Engineer: What surface does this minibinder cover on its target, a bacterial flavodoxin-like domain-containing protein?

The target sequence is MKTLIIYSSETGNTKMVCEKAFEYINGEKLIIPIKEKNSVNLDEFDNIIVGTWIDKANANAEARKFINTLSNKKIFFIGTLAASLTSEHAKKCFNNLSKLCSKKNNFVDGVLTRGKVSKDLQEKFTKFPLNIIHKFVPNMKEIILEADSHPNESDFLLIKDFINKNFNS

The 68-residue starting binder is LLEEYNRYVDFMEFGPGVDEKMKKIGKEFVRNYLISKELLENKPGFSLKELEEYHERKFVKKMRKYLQ

Analyst: It covers a largely hydrophobic patch with charged edges. Binder helix 1 lies against target L121, F125, L130 and M140, while helices 2 and 3 cover target F128, P129, I132, I133 and F136. All structures and outcomes here are computed, and none is confirmed by experiment.

Engineer: What does E4F+F59W+M63W do?

Analyst: It is predicted to destabilize the complex greatly. Binder E4 in helix 1 gives up the charge that pairs with target K124, and the helix 3 residues against target F136 become bulkier. Lost attraction or crowding could be responsible, but the mutant has no reliable placement to inspect.

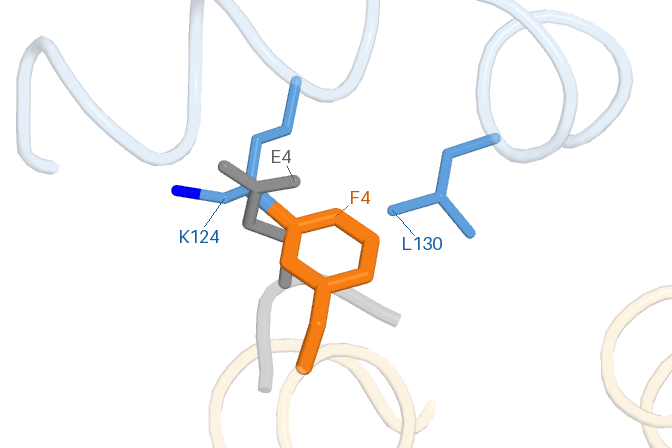
E4F is shown near target K124 and L130, with the old side chain gray, the new one orange and target residues blue. Only one of the repeated predictions is pictured each time, with dashes for its possible hydrogen bonds; some don't hold up in repeat predictions, and the text doesn't count them.

Engineer: How about F11L+V60I+M63S?

Analyst: Computed binding goes down. Binder F11 in helix 1 reaches target A82, V117, F125, M140 and I143, whereas leucine meets only L121 and F125. In helix 3, S63 still touches target F136, but I60 just grazes it. Thinner packing may contribute.

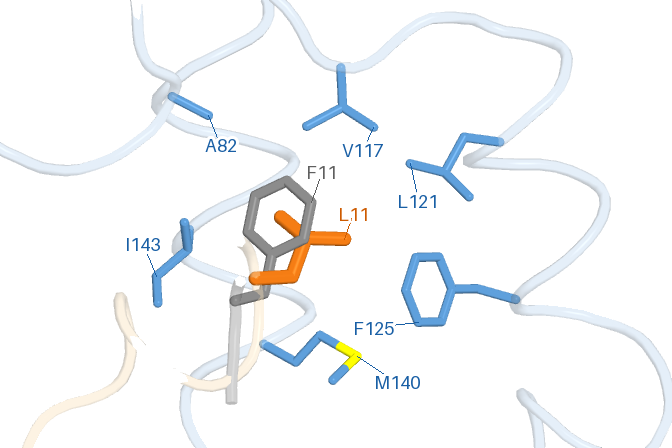
F11L is shown with target A82, V117, L121, F125, M140 and I143.

Engineer: And Y33I+E56D+R64P?

Analyst: It ranks far worse, with no dependable binding geometry. The helix 2 tyrosine that covers target F128 and P129 is gone, and the acid pairing with target K135 is shorter. Proline, replacing an arginine against target F136, may also distort helix 3.

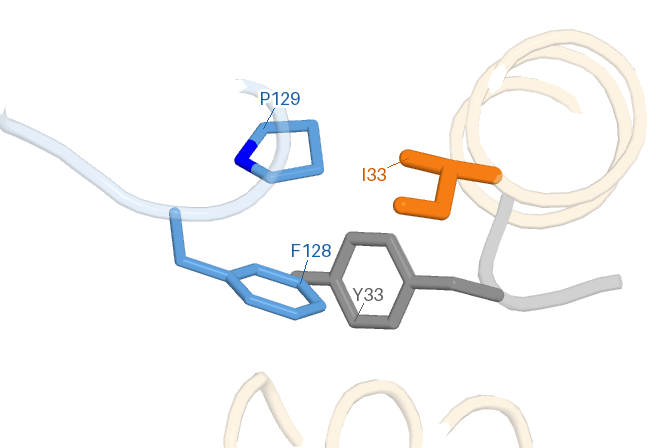
Y33I appears beside target F128 and P129.

Engineer: What happens with D10I+E56D+L67F?

Analyst: The calculation strongly disfavors it. Binder D10 sits near the like-charged target D55 but also hydrogen bonds to the target K56 backbone, which an isoleucine side chain cannot do. E56D again shortens the partner of target K135, and L67F adds bulk by target F136. The new contacts are unresolved.

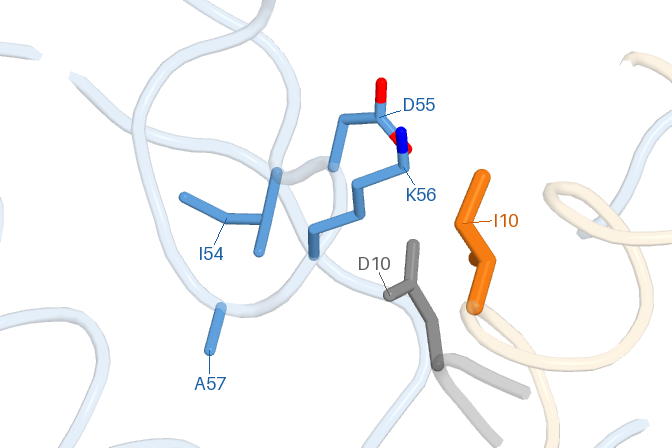
D10I is overlaid on the earlier pose, near target D55 and K56.

Engineer: How does V30M+E52L+E56F fare?

Analyst: Computed binding drops sharply, and the docking is uncertain. Originally, binder V30 touches target P129, while E52 and E56 rest on target F128 and I132. Greasier replacements might seem suitable there, but they remove the salt bridge to target K135, which is one possible cost.

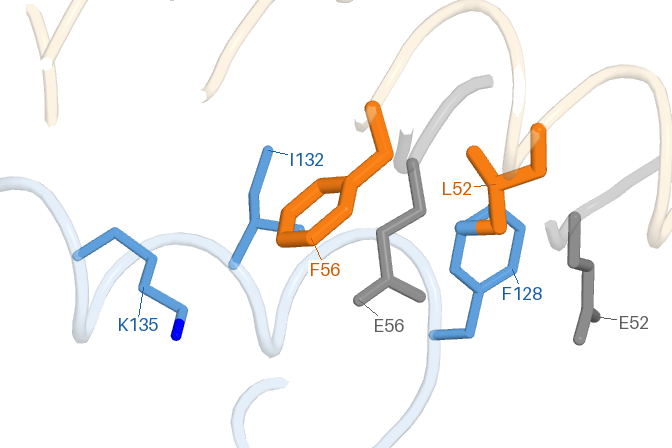
E56F and E52L are shown with target F128, I132 and K135.

Engineer: What about M12V+E52Y+M63Y?

Analyst: It is predicted to be highly deleterious. Valine shortens the helix 1 side chain touching target V137, and tyrosines replace flexible chains beside target F128 and F136. The rings may fit poorly, though no trustworthy arrangement emerges to show it.

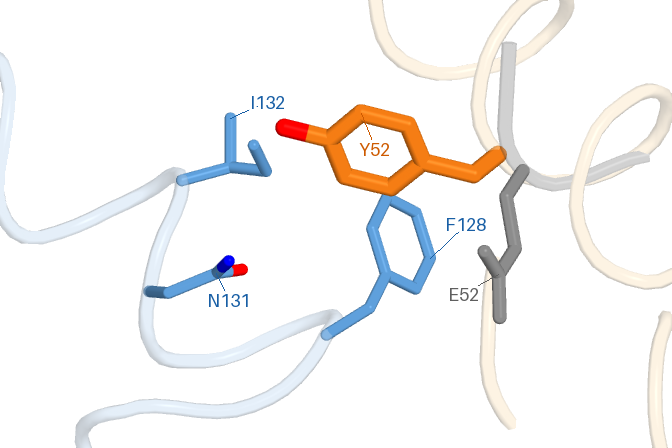
E52Y is overlaid on the earlier pose, near target F128, N131 and I132.

Engineer: And Y8E+E52I+F59W?

Analyst: This mutant ranks far worse and cannot be placed confidently. Binder Y8 nestles among target F125, L130, I133 and M140 and hydrogen bonds to the H134 backbone. A charge probably suits that oily site badly, but the helix 3 mutations facing target F128 and I132 could also matter.

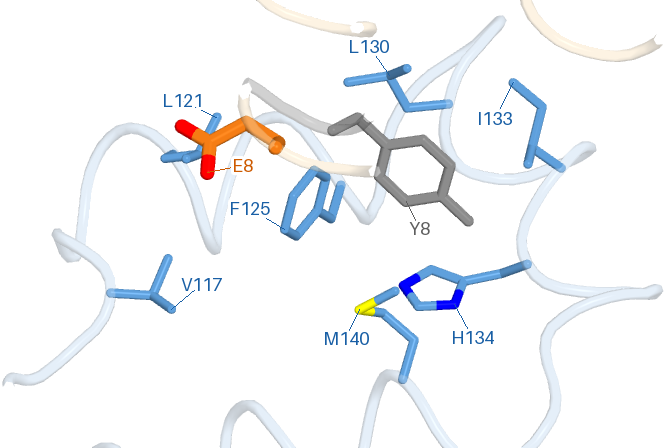
Y8E is overlaid on the earlier pose, among target F125, L130, I133, H134 and M140.

Engineer: What does L1Y+Y8W+H55N give?

Analyst: It gives a large fall in computed binding. Binder L1 starts against target P129, and H55 only brushes target F128. Tryptophan keeps position 8 aromatic but is larger and lacks the hydroxyl. With the mutant's position in doubt, the cause stays open.

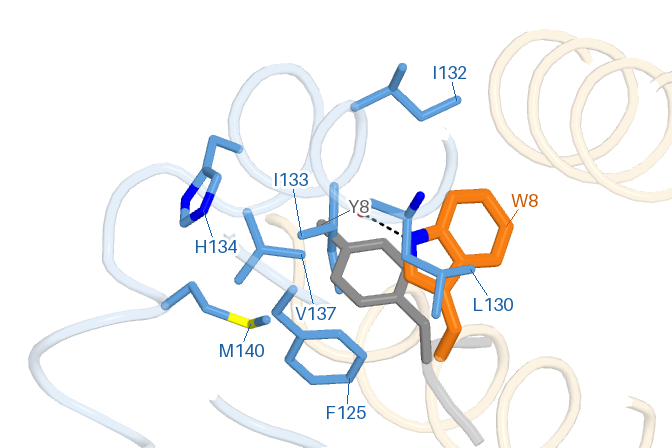
Y8W is shown among target F125, L130, I133, H134 and M140.

Engineer: How about F14T+F29M+E52I?

Analyst: It is predicted to destabilize the complex. The binder loses the F14 loop ring against target H89 and the F29 ring that helix 2 sets on target F128, P129, I132 and I133. E52I changes another neighbor of target F128. Reduced coverage is plausible, although the new geometry is unreliable.

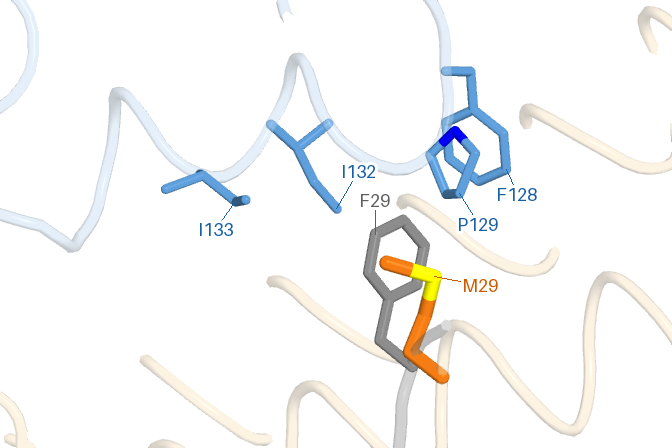
F29M appears with target F128, P129, I132 and I133.

Engineer: And F14N+F29E+L67R?

Analyst: It is heavily disfavored by the calculation, with no clear binding mode. Hydrophobic side chains facing target H89, the F128 patch and F136 all become polar or charged. Burying such groups costs hydration, which may explain the result.

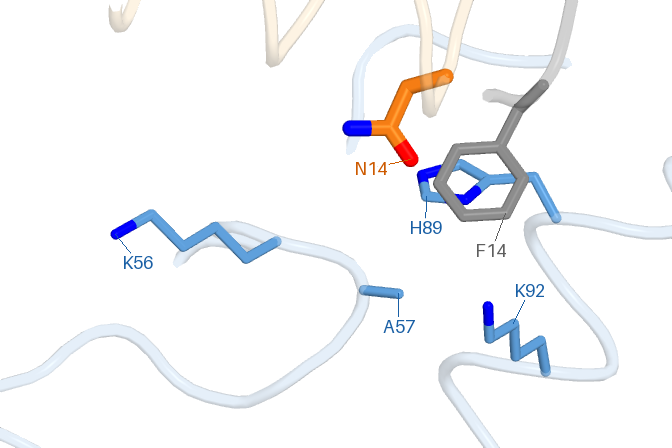
F14N is overlaid on the earlier pose, near target K56, A57, H89 and K92.

Engineer: What happens with L1M+F14I+P16L?

Analyst: It is predicted to be about neutral, so the starting binder remains the best design so far. Binder residue 1 moves from target P129 to L130. In the loop, I14 keeps target H89 and adds A83 and I143, while L16 settles on target N139, which proline hardly reaches. These added contacts bring no clear gain.

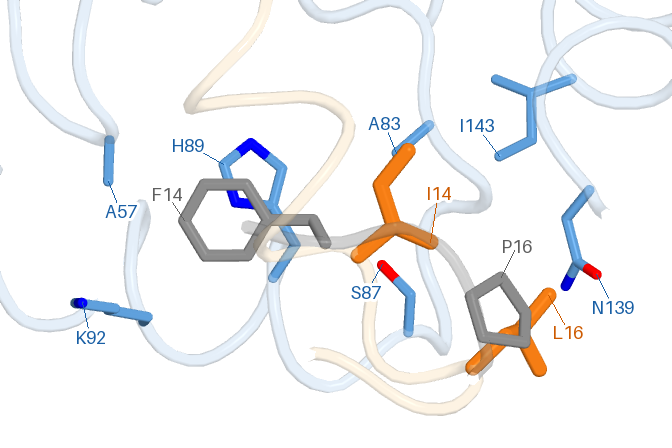
F14I and P16L are shown with target A83, H89, N139 and I143.

Engineer: How does E13Q+F14I+E52F compare?

Analyst: It ranks much worse, and its placement is doubtful. Since F14I is tolerated in the previous mutant, suspicion falls on removing the helix 1 charge near target K92 or adding a ring beside target F128. Neither mutation is isolated.

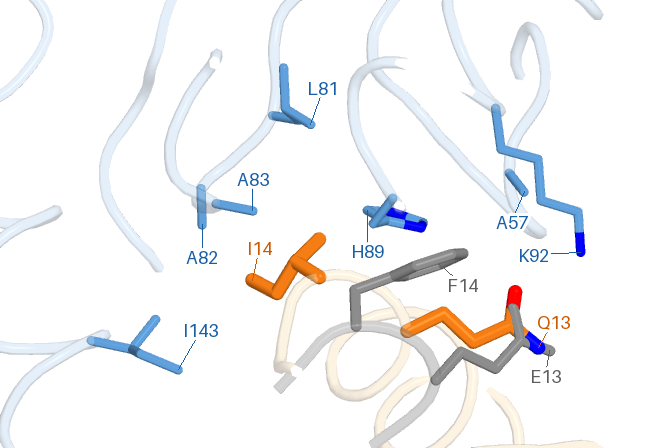
F14I and E13Q appear near target A57, A83, H89 and K92.

Engineer: What about D10L+F14L+M22L?

Analyst: Computed binding goes down. Leucines replace the hydrogen bond partner of target K56, the ring on target H89 and the helix 2 methionine on target F136. Hydrophobicity alone may not substitute for those interactions, but the new contacts are too uncertain to tell.

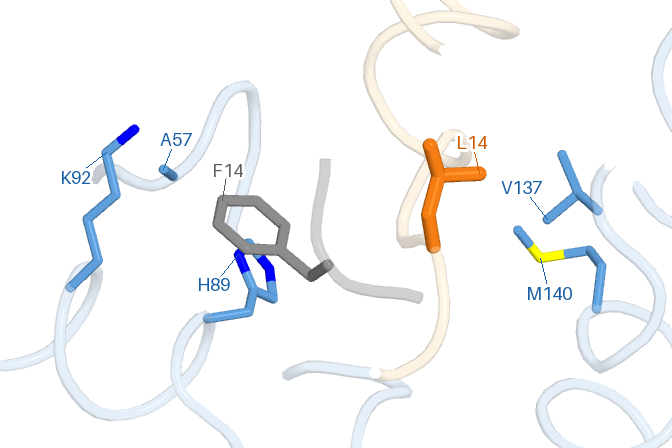
F14L is overlaid on the earlier pose, near target H89, V137 and M140.

Engineer: And F11R+K21E+G26L?

Analyst: It is predicted to stabilize the complex and becomes the best design so far. The binder shifts, and R11 lies against target W53 and L121 in place of phenylalanine's hydrophobic cluster. In helix 2, L26 meets target L130, I132 and I133, where glycine scarcely reaches I133. Position 21 has no lasting contact either way.

Binder Y8 also gains a hydrogen bond to target D120, while L1 leaves target P129. Leucine may fill a gap, and arginine may suit the acidic edge near target E10 and D55, but the credit cannot be divided.

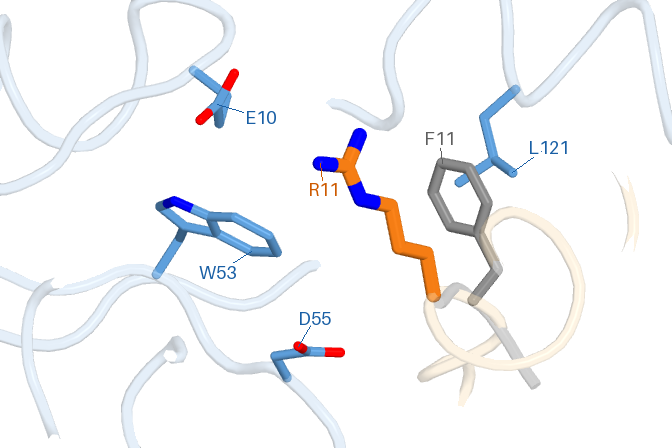
F11R is shown with target E10, W53, D55 and L121, with the old binder overlaid on the new pose.

Engineer: What does adding G15L+I25L+S47D to that design do?

Analyst: Computed binding rises greatly, making this the best design so far. Binder G15 has no persistent contact, whereas leucine reaches from the loop to target V137, M140 and I143. Binder M12 gains target L130 and F14 gains target A83, though some contacts go, including R11 with target L121 and V18 with target V137.

Positions 25 and 47 make no stable contact before or after. Leucine covering a nonpolar patch is therefore the likeliest explanation, although no mutant isolates it.

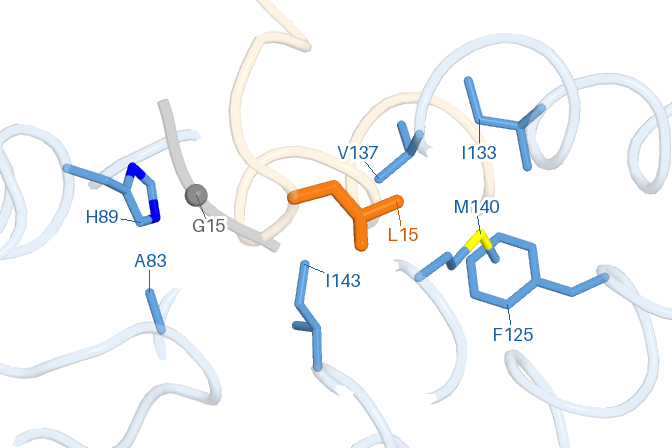
G15L is shown with target F125, V137, M140 and I143.

Engineer: From there, how does Y8L+K43L+E53K fare?

Analyst: It is predicted to be deleterious. Binder Y8 now rests on target D120, L121 and K124. Leucine keeps the latter two and adds L130 but loses D120, while binder E4 comes close to that same acid. Positions 43 and 53 stay off the interface, so lost ring packing and charge repulsion are plausible causes.

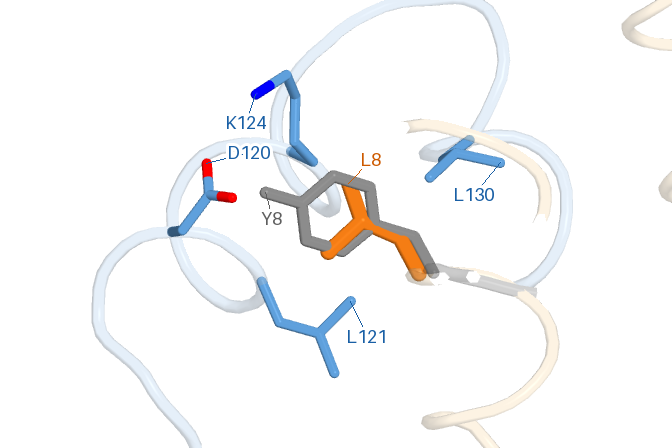
Y8L appears with target D120, L121, K124 and L130.

Engineer: Which design comes out best overall?

Analyst: The one carrying F11R+K21E+G26L and G15L+I25L+S47D. It ranks far better than the start, and its interface is predicted with confidence.

Its sequence is LLEEYNRYVDRMEFLPGVDEEMKKLLKEFVRNYLISKELLENKPGFDLKELEEYHERKFVKKMRKYLQ

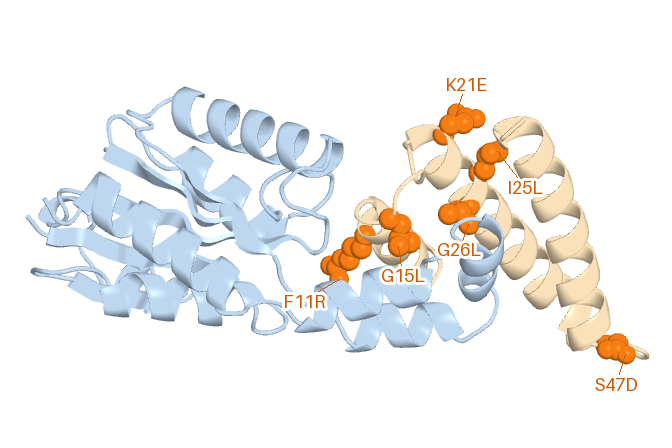
The final complex shows the target in pale blue and the binder in pale orange, with side chains that differ from the start as orange spheres.

Engineer: So what does this target want from a binder?

Analyst: The predictions favor broad hydrophobic coverage with matched charges at the edges. Binder M12, F14 and L15 supply nonpolar side chains for the region around target F125, V137, M140 and I143, and leucine at 26 accompanies a favored shift. Aromatic F29 and Y33 cover target F128 and P129, Y8 lies along target D120, L121 and K124, and hydrophobic F59, V60, M63 and L67 surround target F136. At the rim, binder E4, D10, R11 and E56 form salt bridges with target K124, K56, E10 and K135, respectively.

The calculation disfavors mutants that remove those acids, replace Y8 or E52, make positions 14 and 29 polar, enlarge 59 or 63, or put proline in helix 3. Those mutations all come in combinations, so each warning is an inference.